Minibinder design against a DUF551 domain-containing protein from unclassified Mucilaginibacter: a worked example

Target, which may be one domain of the full protein: MTWISIKEKLPAENQPVLLYNINSDPDTVYGLLDNYLVSALTTKNGQPEWEDHLAAPQSLTNYTHWMPLPEPPRSEDEHARAIQMVADSIVSHHIPNDSRLNEFSFRIIVEGQAYEVSYKKDADGYWAFTRYK
Starting binder, a 92-residue minibinder: GSRVKRYTLYVFYRGRVYELTVEDVERYLRNLPEVPREPPVIELDDRGRIKIIGKEYTVYLVPMPGYELEDEEERERLRRLVEEVRERLRRR

Here is the predicted structure of the unmutated complex.
């Protein structure tokens, strides 16, 4: 993996990246740790900035270089939960207009694989994920 | 008038990004689930981009090319819809 200068190229919006500031003092452990941020580029009020979920967004020039984050390791159980979470994030788009229906299915593509996800109304009348295949 | 706006949906979950297509963002918003134990925070900017912050995930909705908000009427319509959704999600 190779560091990319923000002067040469910016990452895609919403791409998770590791940021580094080459101008920060590297001489202490805390100084070195403060040189990094895990972030993504976003635009707010017409200005690009780095999202920081722990603090206010950072100015684009607070960091000088970026690289792509590697994908995290995961178990098979975490993969199944990711499929459900992706399905949950878009289910609102697929809820049928016919209020008499008690179940429906739709397709999603997760990491290049197609899955059919299924939802049923629970006892309180809310749509709940039941399975994928 | 207004036309159906297509959006790209980005899901950030446990260090991964997933990309999906929303063919009708207003339908998506109207159908957001009603009963989270902690309702999500919904943010809307002047460009029509939407951020939904849930307990375990963050969702960004970005207009697809050619579907950006073009005038104040469209912006106001989307603002009113988002506020309606916020009110619905707060009610029990």
């Amino acid at each position: 993996m190779t560091w990319i200068s923000i002067k040469e190229k910016l990452p895609a919006e919403n791409q998770p990246v590791l940021l580094y500031n080459i101008n920060s003092d590297p001489d202490t452990v805390y100084g070195l740790l403060d040189n990094y941020l895990v972030s993504a580029l976003t635009t707010k009020n017409g200005q690009p900035e780095w999202e920081d979920h722990l603090a206010a967004p950072q100015s684009l020039t607070n960091y000088t270089h970026w690289m792509p984050l590697p994908e995290p390791p995961r178990s098979e159980d975490e993969h199944a939960r990711a499929i459900q979470m992706v399905a949950d994030s878009i289910v609102s788009h697929h809820i049928p207009n016919d209020s008499r229906l008690n179940e429906f299915s739709f397709r999603i593509i997760v990491e290049g694989q197609a899955y059919e996800v299924s939802y049923k109304k629970d006892a309180d009348g809310y749509w709940a994920f039941t399975r994928y295949k | 008038g207004s036309r159906v706006k297509r959006y790209t949906l980005y899901v950030f979950y446990r260090g991964r990004v997933y990309e999906l297509t929303v063919e009708d963002v207003e339908r998506y918003l109207r159908n957001l689930p009603e009963v989270p134990r902690e309702p999500p925070v919904i943010e809307l900017d002047d460009r029509g981009r939407i951020k939904i912050i849930g307990k375990e995930y963050t969702v960004y909705l970005v207009p697809m090319p050619g579907y950006e908000l073009e005038d104040e009427e469209e912006r106001e319509r989307l603002r009113r819809l988002v506020e309606e959704v916020r009110e619905r999600l707060r009610r029990r």

The site on the target is built mainly from a helical stretch, Arg81 to His94, which offers the binder a mixed surface: Val86 and Ile90 are greasy, Ser89 and Ser92 are small and polar, and His93 is aromatic. Around it lie the loop residues Glu71, Pro72, Arg74, Ile95, Pro96, Asn97 and Glu111, and the strand residues Val110, Asp122, Tyr126, Trp127 and Ala128.

The starting binder covers this surface with two strands and a helix. On the strands, Leu9 and Val11 sit against the target's Ser89, Tyr13 against Arg81, Ala82 and Met85, and Leu20 against Val86 and Ile90, while Arg16 forms salt bridges with Glu71 and Glu111. On the helix, the side chains of Arg27, Tyr28 and Asn31 hydrogen-bond to the target's backbone. All structures and binding outcomes described here come from a structure prediction model, not from experiments, so whether any of these designs really binds is unknown.

Each candidate below changes the template, meaning the best design so far.

The L20V change is predicted to hurt binding. Leu20, on the binder's second strand, packs against the target's Val86 and Ile90; for Val20 the model gives no reliable placement. Valine is just as greasy but smaller, so it probably fills less of the space beside those two residues. The template keeps Leu20.

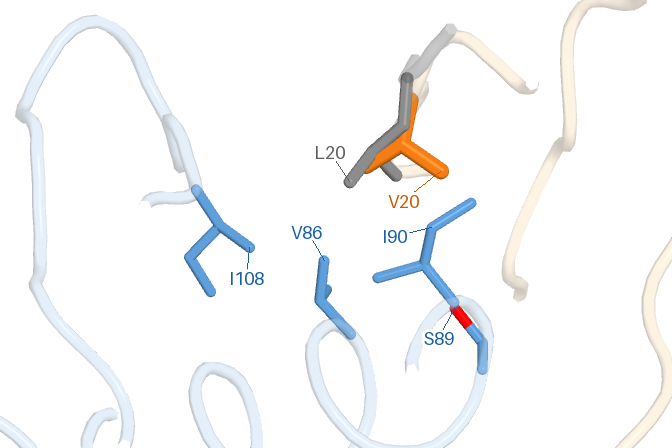
L20V, with the old side chain in gray, the new one in orange and the target's Val86, Ser89, Ile90 and Ile108 in blue. Each close-up shows one of several predicted models, with close polar atoms joined by dashes; some don't hold up in repeat predictions, and the text doesn't count them.

Y28D yields a binder that, compared to the template, is predicted to grip the target far less firmly. Tyr28, on the binder's first helix, hydrogen-bonds through its side chain to the backbone of the target's Ser89 and packs on Ile90, Ser92 and His93. Aspartate is small, charged and not aromatic, so it likely cannot replace that broad contact. The variant's own pose is uncertain, and Tyr28 stays.

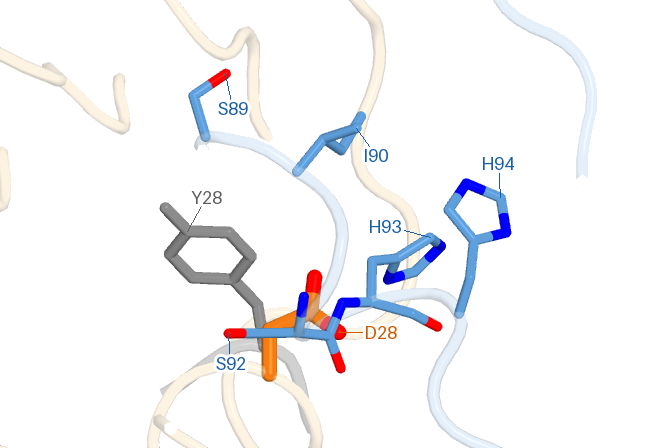
Y28D, laid onto the earlier design's pose, with the target's Ser89, Ile90, Ser92, His93 and His94.

Set against the template, the R14E variant is predicted to be the superior binder. In the loop between the binder's first two strands, Arg14 only comes near the target's Glu78, and Glu14 instead comes near Arg74. Tyr28 loses its packing on Ser92. Both the old and new neighbors pair opposite charges, so the contacts do not really explain the gain. R14E is carried forward in the template.

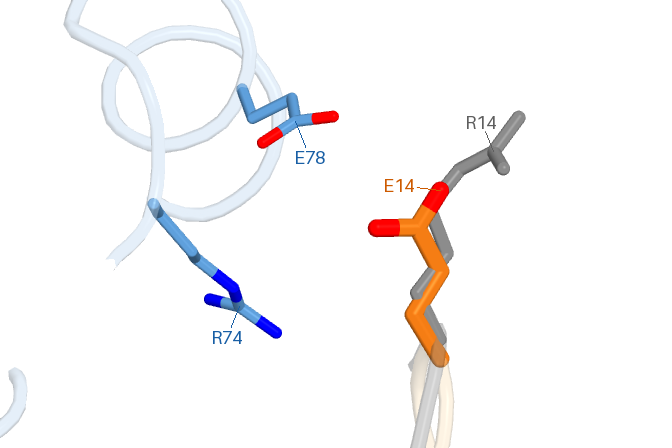
R14E, with the target's Arg74 and Glu78.

The comment attached to R27Q with E56K: predicted to hurt binding badly. Arg27, on the helix, hydrogen-bonds through its side chain to the backbone of the target's His93 and Ile95, and also bonds to Asn97. Glu56, in a loop, merely approaches Met85. Glutamine is shorter and uncharged, which may cost some of Arg27's bonds, but the two mutations cannot be separated here, and neither new residue is placed with confidence. The template is unchanged.

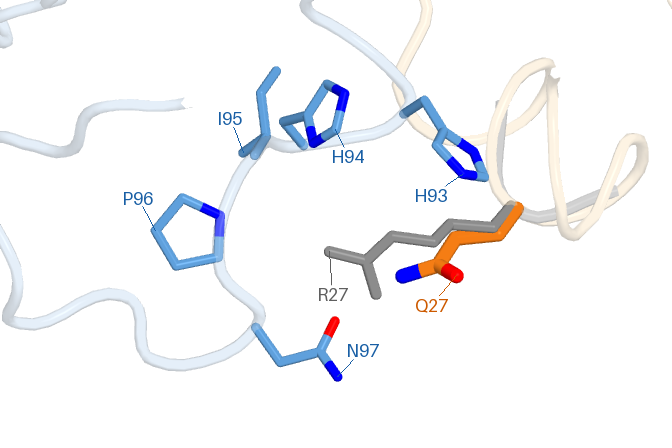
R27Q, laid onto the earlier design's pose, with the target's His93, His94, Ile95, Pro96 and Asn97.

Should the binder carry V22I, its affinity for the target is predicted to fall sharply. Val22, on the second strand, packs on the target's Ile90. Isoleucine is equally greasy but bulkier, so a lack of spare room is a plausible cause, though the model offers no trustworthy pose to confirm it. Val22 is retained.

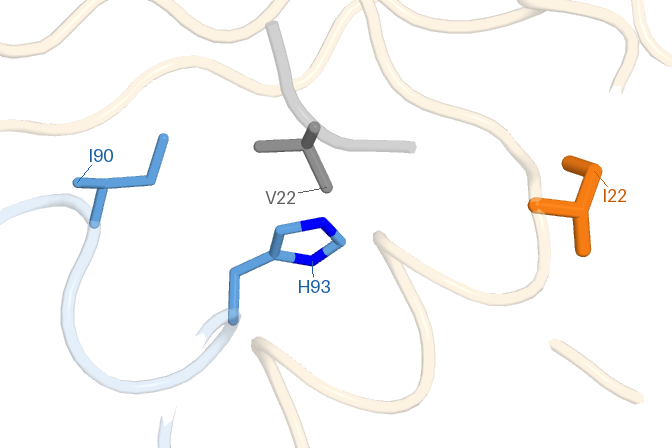
V22I, laid onto the earlier design's pose, with the target's Ile90 and His93.

The L20A change is predicted to hurt binding severely. It returns to the residue that packs on the target's Val86 and Ile90. Alanine is smaller still than valine, and the predicted loss is larger than for L20V, which fits the idea that side-chain size matters here. The new contacts are not resolved, and Leu20 remains.

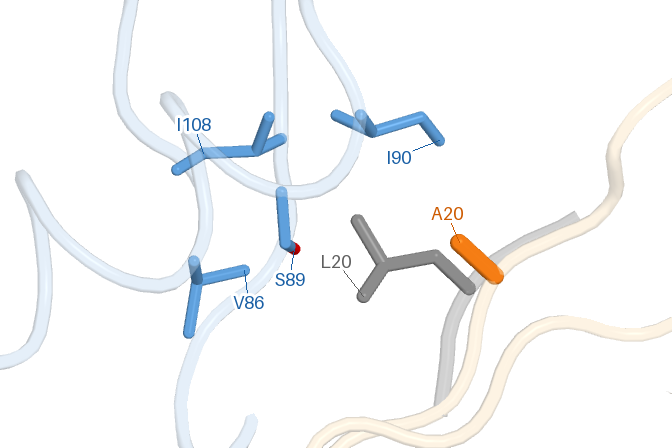
L20A, with the target's Val86, Ser89, Ile90 and Ile108.

L9T yields a binder predicted to hold the target much less firmly than the template does. Leu9, on the first strand, rests against the target's Ser89. Threonine is smaller and more polar, and probably gives up greasy contact there, although its position in the complex is unclear. The template still has Leu9.

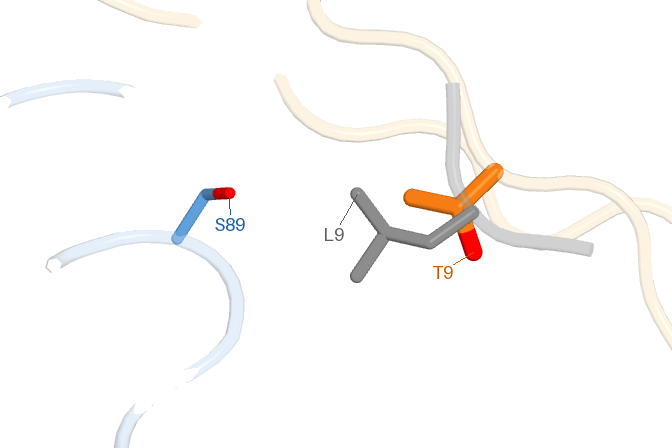
L9T, laid onto the earlier design's pose, with the target's Ser89.

The variant carrying L9M and E56Y is set against the template, and its predicted binding is found to be far inferior. Leu9 packs on the target's Ser89, and Glu56 lies just within reach of Met85. Methionine is close to leucine in size and greasiness, whereas E56Y swaps a charge for a bulky aromatic ring. That makes E56Y the more drastic change, but the pair does not show which mutation is responsible, and no dependable pose exists for either. Neither is kept.

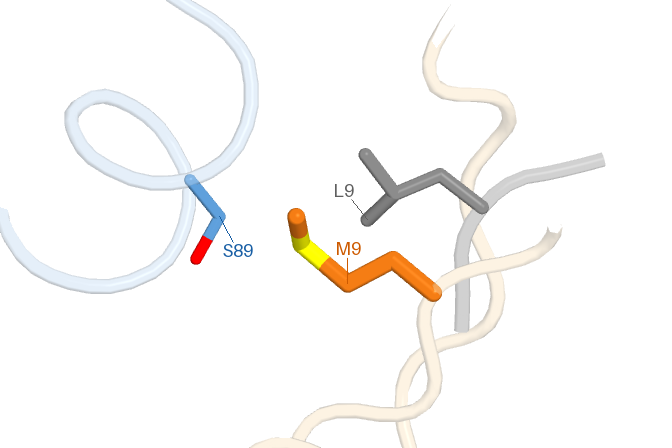
L9M, with the target's Ser89.

The comment attached to R27Y with Y57F: predicted to hurt binding badly. Arg27 supplies side-chain hydrogen bonds to the backbone of the target's His93 and Ile95, plus one to Asn97; Tyr57, in a loop, packs on Met85. Tyrosine lacks arginine's positive charge, which may weaken the helix's hold, but Y57F could also contribute. The replacements' contacts are unknown, and the template stands.

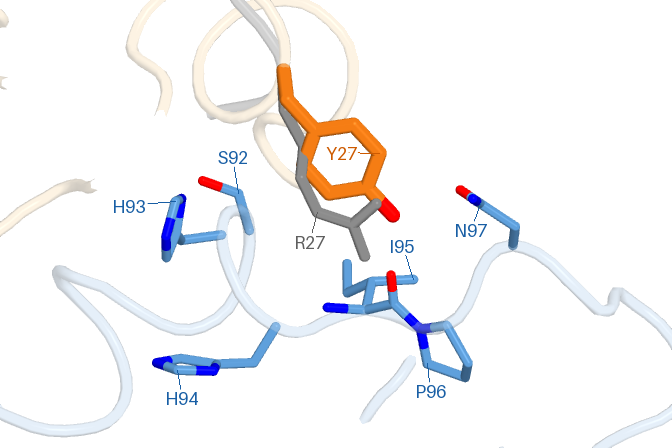
R27Y, laid onto the earlier design's pose, with the target's Ser92, His93, His94, Ile95, Pro96 and Asn97.

Should the binder carry R27E, its affinity for the target is predicted to drop steeply. This mutation tests position 27 alone. The arginine bonds to the backbone of the target's His93 and Ile95 and to Asn97; glutamate reverses the charge and is shorter, so it probably cannot reproduce that set of bonds. Its modelled placement is not reliable. Arg27 stays in the template.

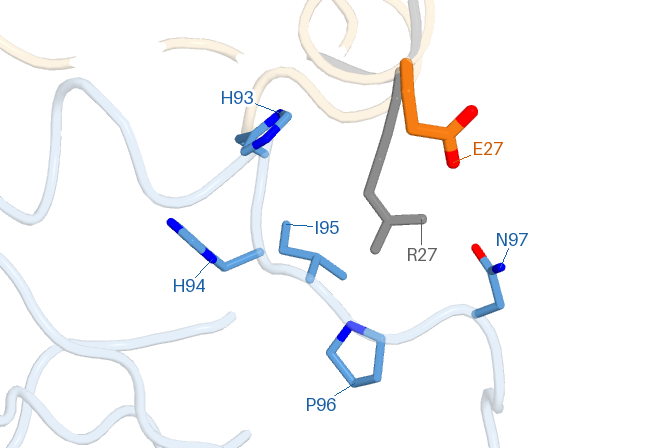
R27E, laid onto the earlier design's pose, with the target's His93, His94, Ile95, Pro96 and Asn97.

The D24T change is predicted to hurt binding strongly. Asp24, in the loop before the helix, is only loosely near the target's His93. Threonine removes its negative charge, but so slight a contact does not account for so large a loss, and the variant's pose is too uncertain to help. Asp24 is kept.

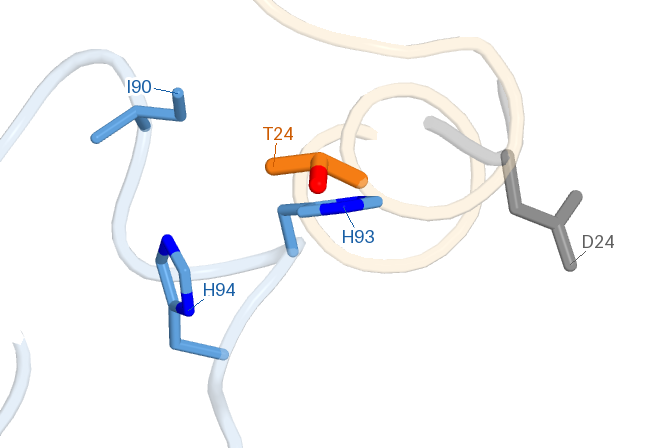
D24T, laid onto the earlier design's pose, with the target's Ile90, His93 and His94.

V11P together with E34K yields a binder that, compared to the template, is predicted to grip the target far less firmly. Val11, on the first strand, packs on the target's Ser89, and Glu34, at the end of the helix, packs on Tyr126. Proline fits poorly within a strand, which may be part of the cause, but E34K also reverses a charge, and the two effects are not separated. Neither new side chain is confidently placed, and both mutations are dropped.

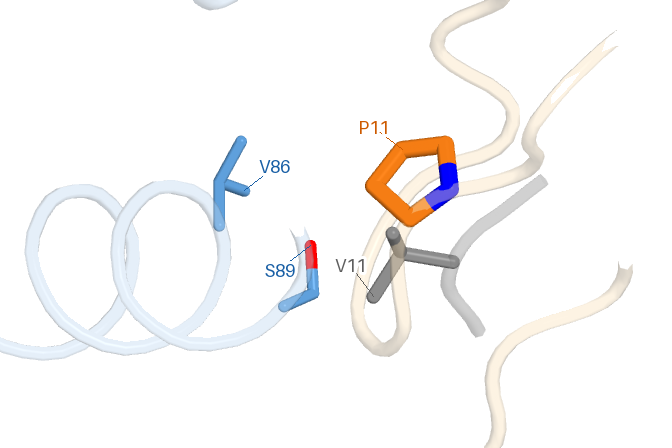
V11P, laid onto the earlier design's pose, with the target's Val86 and Ser89.

The E23L variant is set against the template, and its predicted binding is found to be indistinguishable. Glu23, in the loop before the helix, uses its backbone to hydrogen-bond to the target's His93 and also packs on it. Leu23 loses the packing but keeps the backbone bond, which may be why so large a change in polarity costs nothing. The template retains Glu23.

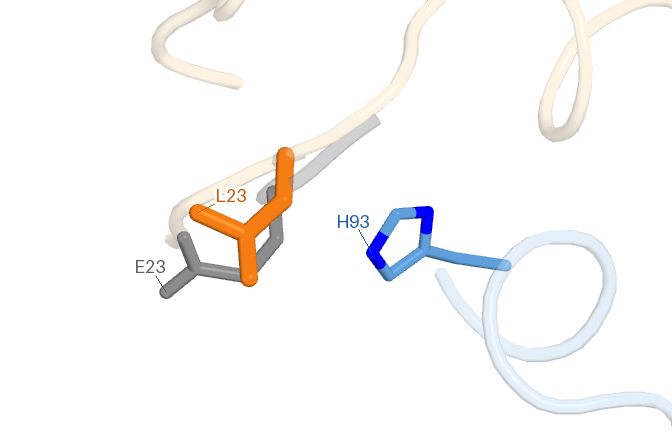
E23L, with the target's His93.

The comment attached to P36A: predicted to help binding greatly. Residue 36, in the loop after the helix, lies at the edge of contact with the target's Tyr126 both before and after. The differences appear elsewhere: Leu9 now also packs on Ile90, the backbone of Asp24 hydrogen-bonds to His93, and Arg27 packs on His93. Alanine lacks proline's rigid ring, so a small adjustment of the binder is possible, but the local contacts do not explain the gain. P36A joins R14E in the template.

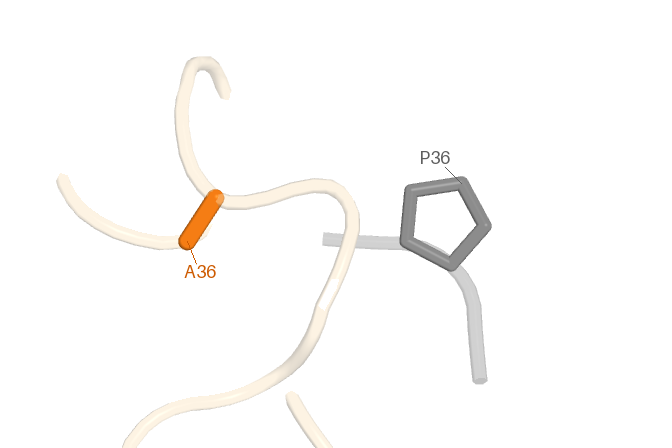
P36A, with the old binder laid onto the new pose and no target residue close enough to be drawn.

Should the binder carry V59T, its affinity for the target is predicted to hold steady. Val59, on the fifth strand, packs on the target's Ser89, while Thr59 is barely in contact with it. The two side chains are similar in size, and a more polar one beside a serine is probably no burden. The template keeps Val59.

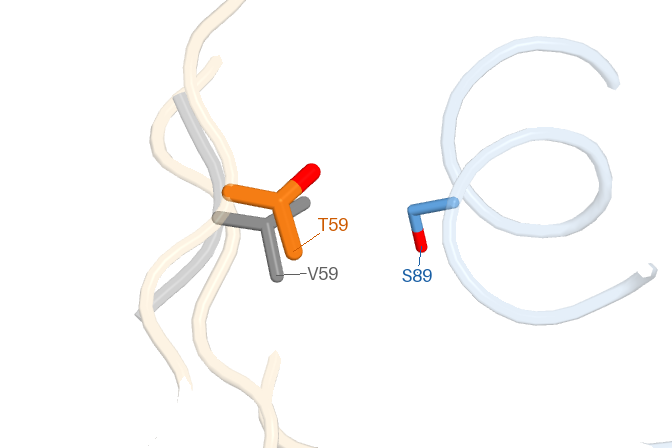
V59T, with the target's Ser89.

The Y13P and Y28F change is predicted to hurt binding severely. Tyr13, on the first strand, packs on the target's Ala82 and Met85. Tyr28 bonds through its side chain to the backbone of Ser89, bonds through its own backbone to Ser92, and packs on Ile90 and His93. Phenylalanine lacks the hydroxyl needed for the side-chain bond, but Y13P removes an aromatic ring as well, so the blame cannot be divided. The pose is unresolved, and both tyrosines stay.

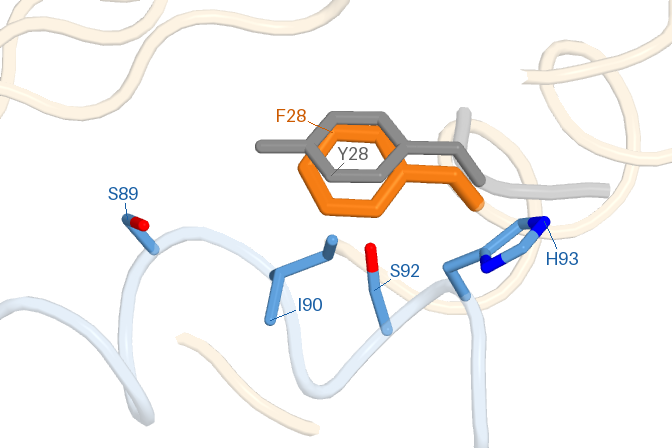
Y28F, laid onto the earlier design's pose, with the target's Ser89, Ile90, Ser92 and His93.

E23D yields a binder predicted to grip the target just as firmly as the template does. Asp23 keeps both the backbone hydrogen bond to the target's His93 and the packing on it, and the negative charge is preserved, which suits an unchanged outcome. Elsewhere, the binder's Glu56 gains a salt bridge with Arg81, without any predicted net benefit. Glu23 is retained.

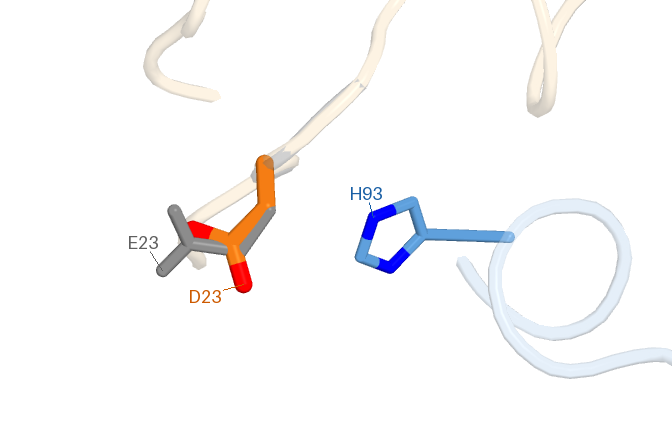
E23D, with the target's His93.

The variant with L9M and E34L is set against the template, and its predicted binding is found to be superior. Met9 keeps Leu9's packing on the target's Ser89 and Ile90. Glu34 bonds to Trp127 through both backbone and side chain; Leu34 keeps the backbone bond and packs on Ile95. Nearby, Tyr28 and Val35 gain packing on Ser92, and Ala36 on Tyr126, while Val22 loses Ile90, Arg27 loses its packing on His93, and Val35 loses Trp127. Greasy contact between Leu34 and Ile95 may help, but the pair does not isolate either mutation. Both enter the template.

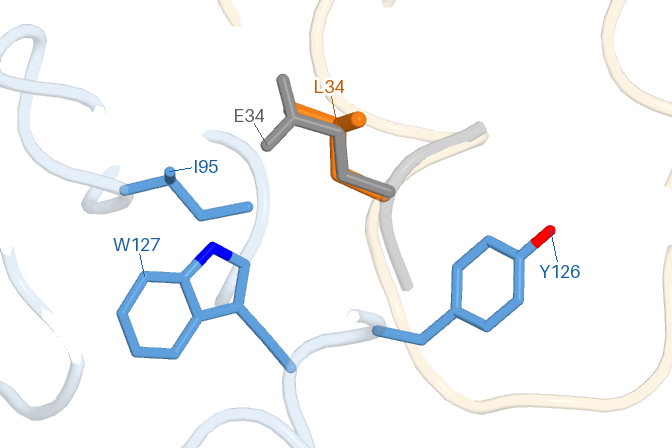
E34L, with the target's Ile95, Tyr126 and Trp127.

The best design overall therefore carries L9M, R14E, E34L and P36A, and is predicted to bind far better than the starting binder: GSRVKRYTMYVFYEGRVYELTVEDVERYLRNLPLVAREPPVIELDDRGRIKIIGKEYTVYLVPMPGYELEDEEERERLRRLVEEVRERLRRR

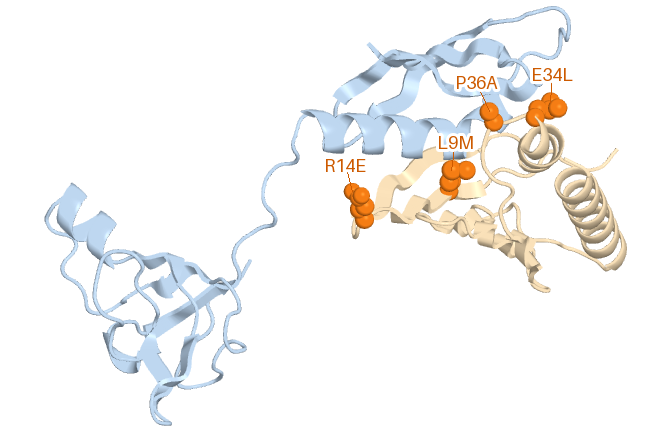
The whole final complex, with the target in pale blue, the binder in pale orange and the side chains that differ from the start as orange spheres.

What this target wants from a binder, as far as the predictions favor anything, is a greasy strand surface beside a helix rich in hydrogen bonds. At position 20, facing the target's Val86 and Ile90, they favor leucine over the smaller valine and alanine. At position 22 they favor valine over isoleucine. Position 9 calls for a sizeable greasy side chain: threonine fares badly alone, while methionine appears in one losing pair and one winning pair, so its own effect remains open.

On the helix, the predictions favor Arg27, whose side chain reaches the backbone of His93 and Ile95. Glutamate fails there alone, and glutamine and tyrosine fail in company. They also favor Tyr28 for its ring and its bond to Ser89's backbone; aspartate is clearly disfavored, while phenylalanine was tried only beside Y13P. At position 34, leucine looks promising next to Ile95 and lysine does not, each with the doubt of a paired mutation.

In the loops, Asp24 is best left alone, although its contacts do not say why. Position 23 is tolerant, provided its backbone keeps the bond to His93, and position 59 accepts threonine. Glutamate at 14 and alanine at 36 are both favored on single-mutation evidence, even though their direct contacts are slight. Arg16, with its salt bridges to Glu71 and Glu111, and Asn31, with its bond to Ser92's backbone, are untested but worth preserving. The changes to avoid are those that shrink Leu20, enlarge Val22, or take away the side chains of Arg27 and Tyr28.